Engineer: The target is a zinc finger PHD-type domain-containing protein from Ixodes: MGYTKTPNVCSVRWGKDNEVKARNRFIADEAPKHRGFEVKMCGLLVDSEKPYLGASPDGIVSCGCCDDAVLEIKCPATCANLKIDQAKSVLPYLDNNSARLKEDHAHYAQVQMQMALAKTTRAFFVVYTNVDLSGEEVLFNECFWNTTMSIAEEFYFSYVFPEIHGRELLKKIKDANDMCICKTQKSGSVLRCDACDRAVHMKCVKLRRMPKRWVCSACQL

The starting minibinder is: GRFDLSEIFLILLELAALFERNDGNEEAARDFFDELMDESGIKDPEVREFLRRLFDLFIEFFRRRNQ

How does it sit?

Analyst: The structures and binding effects here are a model's predictions, presumably reasonable but unmeasured. Binder helix 1 lays F9, L12 and L13 on a hydrophobic target surface including M149, A152 and Y156. Helix 3 covers target F155.

Engineer: The first round is L5E. Binder L5 rests against target Y52.

Analyst: Predicted affinity rises, making this the incumbent, the design that later substitutions build on. E5 keeps Y52, reaches target I164 and hydrogen-bonds to Y156. The tyrosine hydroxyl probably rewards an acceptor that leucine lacks.

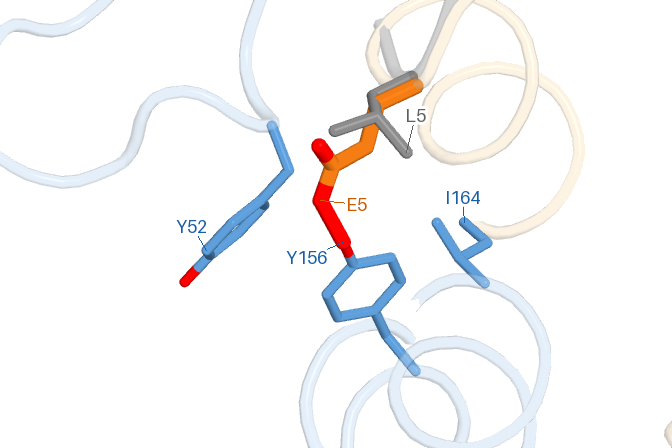
L5E with target Y52, Y156 and I164; the old side chain is gray, the new orange and target residues blue. Here and below, any dashes link polar atoms that lie close in one sampled model; the text counts only contacts that most of the models share.

Engineer: What about R65Y, where the arginine touches target I151?

Analyst: It is predicted to bind worse. Tyrosine still meets I151, but the binder shifts and its E20 leaves that residue. Removing positive charge near target E154 may contribute.

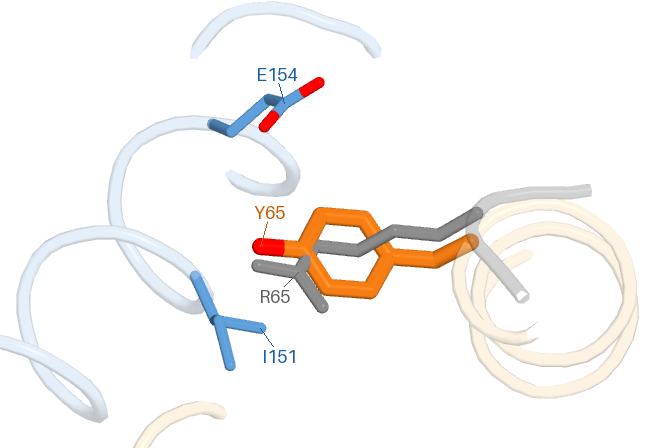
R65Y beside target I151 and E154.

Engineer: Next come E46L, L54A and F61V. E46 has no lasting contact, L54 touches target F155, and F61 covers E154, F155 and Y159.

Analyst: Predicted affinity falls sharply, and no reliable binding arrangement emerges. Shrinking two side chains around F155 plausibly undermines the packing, though no substitution is isolated.

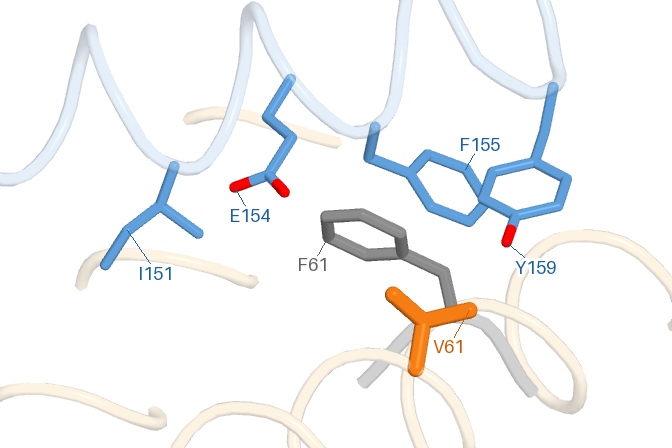
F61V with target I151, E154, F155 and Y159.

Engineer: And A17H, E20Q and L57Q? A17 meets target F144, E20 meets T147 and I151, and L57 meets F155.

Analyst: Together they are expected to enhance affinity, and all carry forward. The binder repositions, with H17 hydrogen-bonding to the target backbone at E103 and H105 while nestling against Y108, A109 and F144. Q20 hydrogen-bonds to target T148, and Q57 adds Y159. Fuller packing and matched polar groups may share the credit.

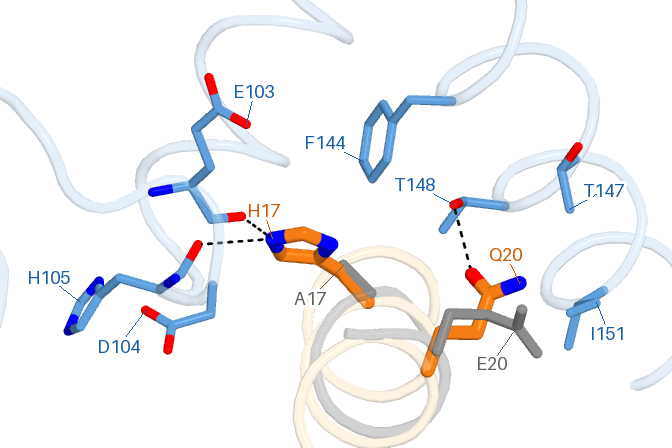
A17H and E20Q with target E103, H105, F144 and T148.

Engineer: This round combines Q20E, E39D and F58N. Q20 bonds to target T148, E39 grazes V9, and F58 lies against F155.

Analyst: They are predicted to destabilize the complex greatly. The T148 bond disappears, and binder L54 leaves F155, although N58 still touches it. Placing charge beside target I151 and removing an aromatic ring could both hurt.

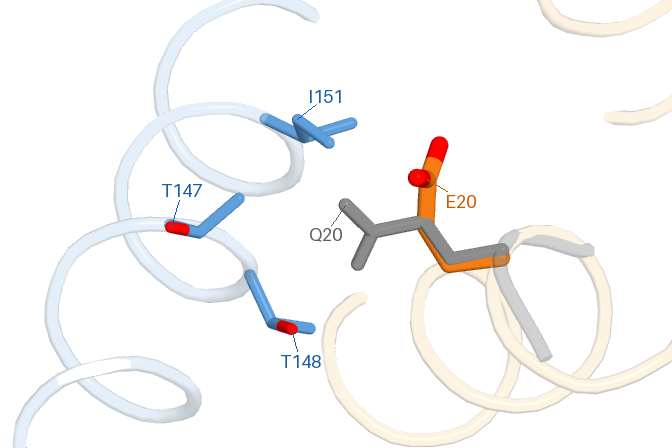
Q20E near target T147, T148 and I151.

Engineer: How about E5P, H17V and L18I? E5 now bonds to target Y156 and H165, H17 holds the E103 and H105 backbone, and L18 touches H105 and A106.

Analyst: That variant is predicted to bind far worse. P5 and V17 still touch the target, but their side chains cannot hydrogen-bond, and I18 has no steady contact. Losing both polar anchors is a likely cause.

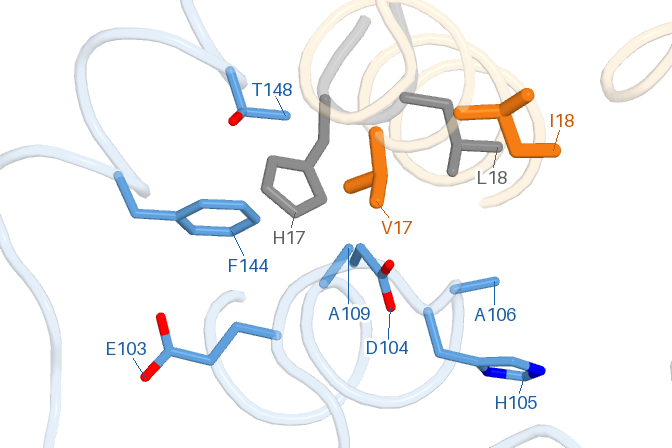
H17V and L18I with target E103, H105, A106 and F144.

Engineer: Then L10R, N22Y and G41K. L10 sits against target Q110 and M113, N22 brushes D104, and G41 has no regular partner.

Analyst: Predicted affinity is about level, so the incumbent stays. R10 retains M113, perhaps because its hydrocarbon stem partly replaces leucine. Neither new loop residue engages the target.

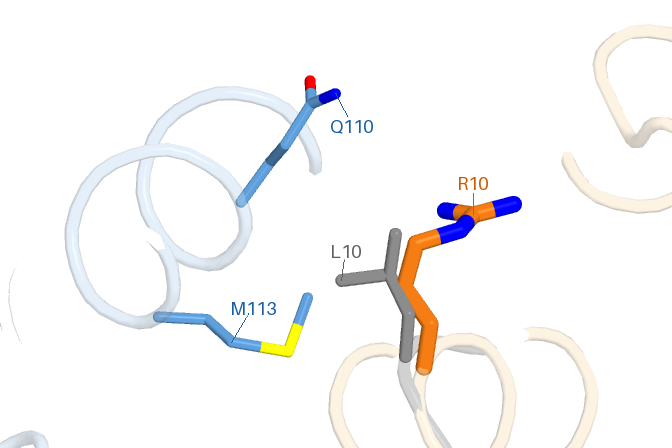
L10R beside target Q110 and M113.

Engineer: What of E5K and L12R? E5 bonds to target Y156 and H165, while L12 lies on F155 and Y156.

Analyst: The pair is expected to reduce affinity severely, leaving no trustworthy pose. Lysine cannot accept hydrogen bonds as glutamate does, and arginine brings charge to an aromatic patch. Either might be responsible.

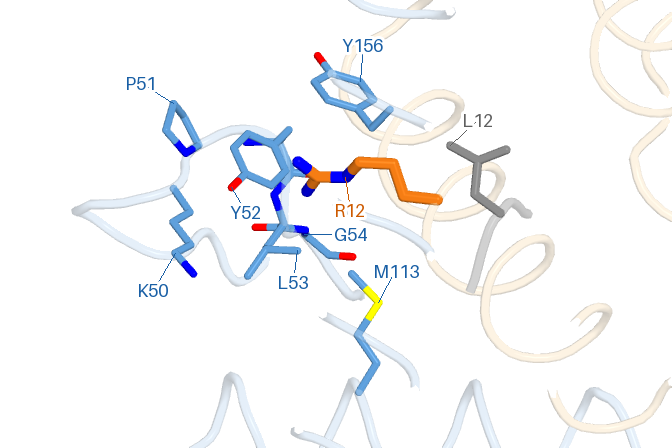
L12R laid onto the earlier pose, with target Y52, L53, M113 and Y156.

Engineer: And F50W alone? F50 contacts target E163.

Analyst: Predicted binding hardly changes, and it is set aside. W50 hydrogen-bonds to E163, but the pose shifts and binder R21 loses its bond to the target E103 backbone, possibly cancelling the gain.

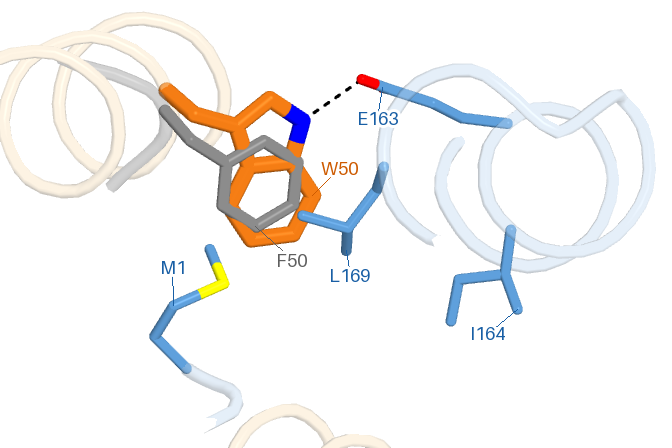
F50W with target M1, E163, I164 and L169.

Engineer: Next are E5D, F50L and F61M. E5 bonds to target Y156 and H165, F50 meets E163, and F61 spans E154, F155 and Y159.

Analyst: Predicted affinity falls steeply. D5 keeps both bonds but loses target I164, L50 keeps E163, and M61 retains only F155. Reduced packing may explain it, although the individual effects cannot be separated.

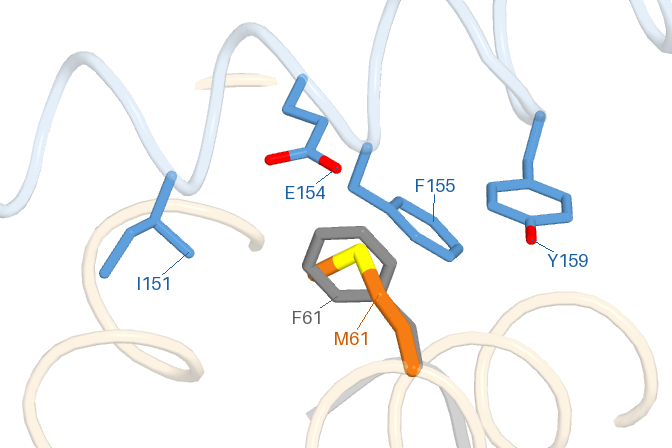
F61M with target I151, E154, F155 and Y159.

Engineer: What about E5F with R65Y? E5 has those same bonds, and R65 touches target I151 and now forms a salt bridge with E154.

Analyst: They are predicted to destabilize the complex. F5 touches target I164 and Y65 touches I151, but the hydrogen bonds and salt bridge vanish. Aromatic bulk apparently cannot compensate.

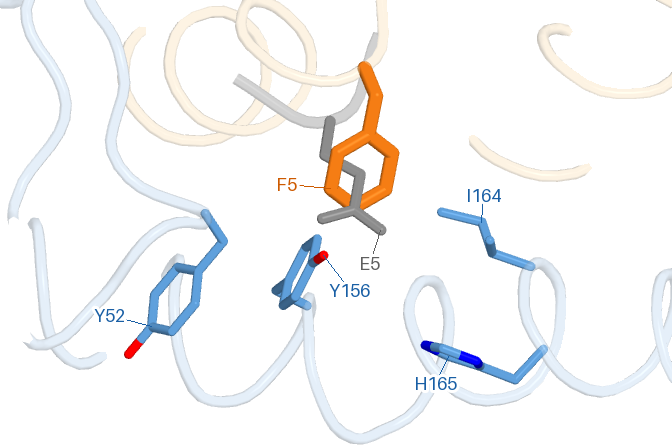
E5F with target Y52, Y156, I164 and H165.

Engineer: This round brings S6Q, F50W and Q57K. S6 touches target G54, F50 touches E163, and Q57 touches F155 and Y159.

Analyst: The combination is predicted to bind better and becomes the incumbent. Q6 reaches target Y52 and hydrogen-bonds to the P51 backbone, while W50 and K57 keep their predecessors' partners. Since F50W alone is neutral, glutamine's longer reach is a plausible explanation, though K57 may contribute.

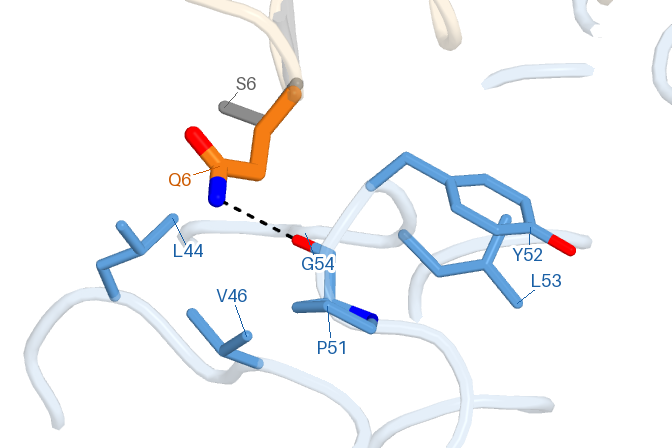
S6Q with target P51, Y52, L53 and G54.

Engineer: How does L12V fare? L12 rests on target F155 and Y156.

Analyst: Expected affinity is essentially unchanged, so leucine stays. Valine keeps F155 and trades Y156 for target A152, suggesting that a smaller hydrophobic side chain suffices.

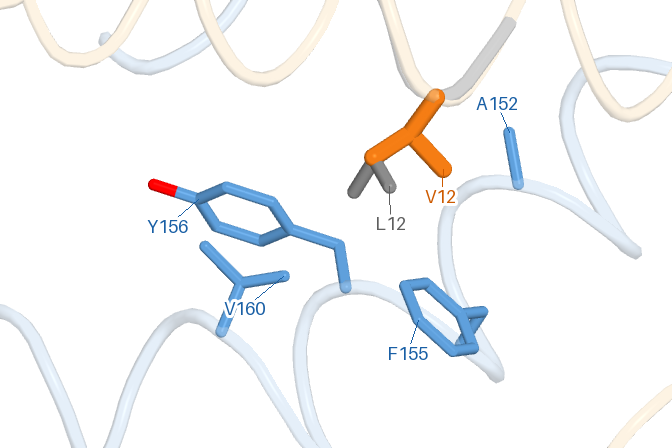
L12V with target A152, F155, Y156 and V160.

Engineer: And L12V with L54Q? L12 has those same aromatic neighbors, and L54 contacts target F155 and V160.

Analyst: This is expected to reduce affinity. V12 sits as before, while Q54 only skims the target. With L12V neutral alone, the likely cost is losing hydrophobic packing at binder position 54.

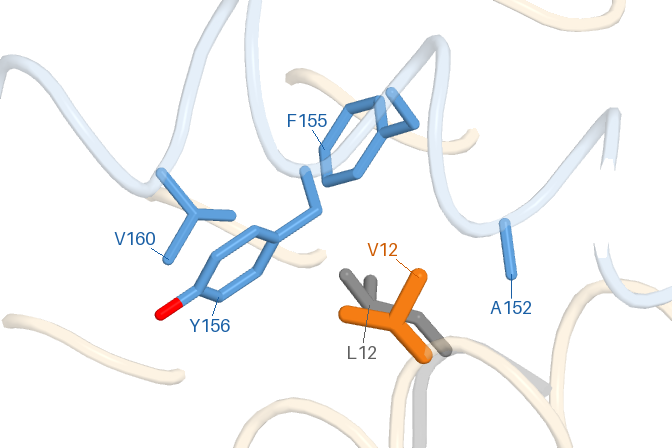
L12V in the paired variant, with target A152, F155, Y156 and V160.

Engineer: What about G1M and D23P? Both are loop positions without steady target contacts.

Analyst: They are predicted to stabilize the complex, and both are kept. Neither new residue engages the target, so direct contacts do not explain it. Elsewhere, binder E39 gains a salt bridge with target K74, and binder A16 and F58 meet I151.

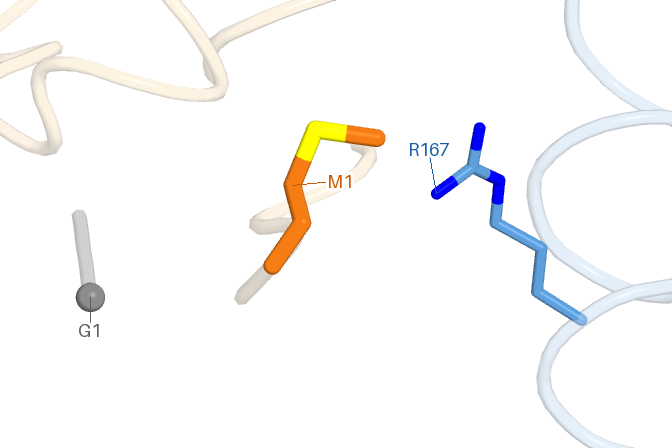
G1M with target R167, the old binder laid onto the new pose.

Engineer: Which design is best overall?

Analyst: That incumbent, which is predicted to bind far better than the start. It carries G1M, L5E, S6Q, A17H, E20Q, D23P, F50W and L57K: MRFDEQEIFLILLELAHLFQRNPGNEEAARDFFDELMDESGIKDPEVREWLRRLFDKFIEFFRRRNQ

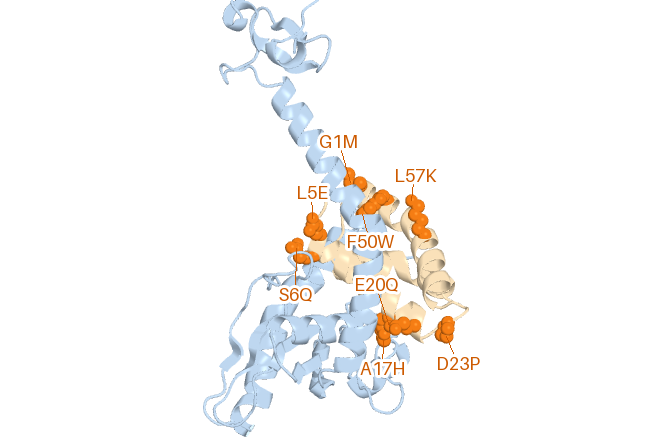
The final complex, with the target pale blue, the binder pale orange and changed side chains as orange spheres.

Engineer: So what does this target want from a binder?

Analyst: The predictions favor a hydrophobic center with polar anchors around it. Binder F9 and L13 cover the surface around target M149 and A152, with leucine or valine suiting binder position 12. Binder L54, F58 and F61 surround target F155.

At the edges, they favor binder E5 bonding to target Y156 and H165, Q6 and H17 reaching target backbone, Q20 meeting T148, and R65 pairing with E154. Several of these preferences rest on grouped substitutions.

They argue against stripping those hydrogen bonds, putting tyrosine at binder position 65, making 5 and 12 positive together, or using smaller or polar side chains at 54, 58 and 61.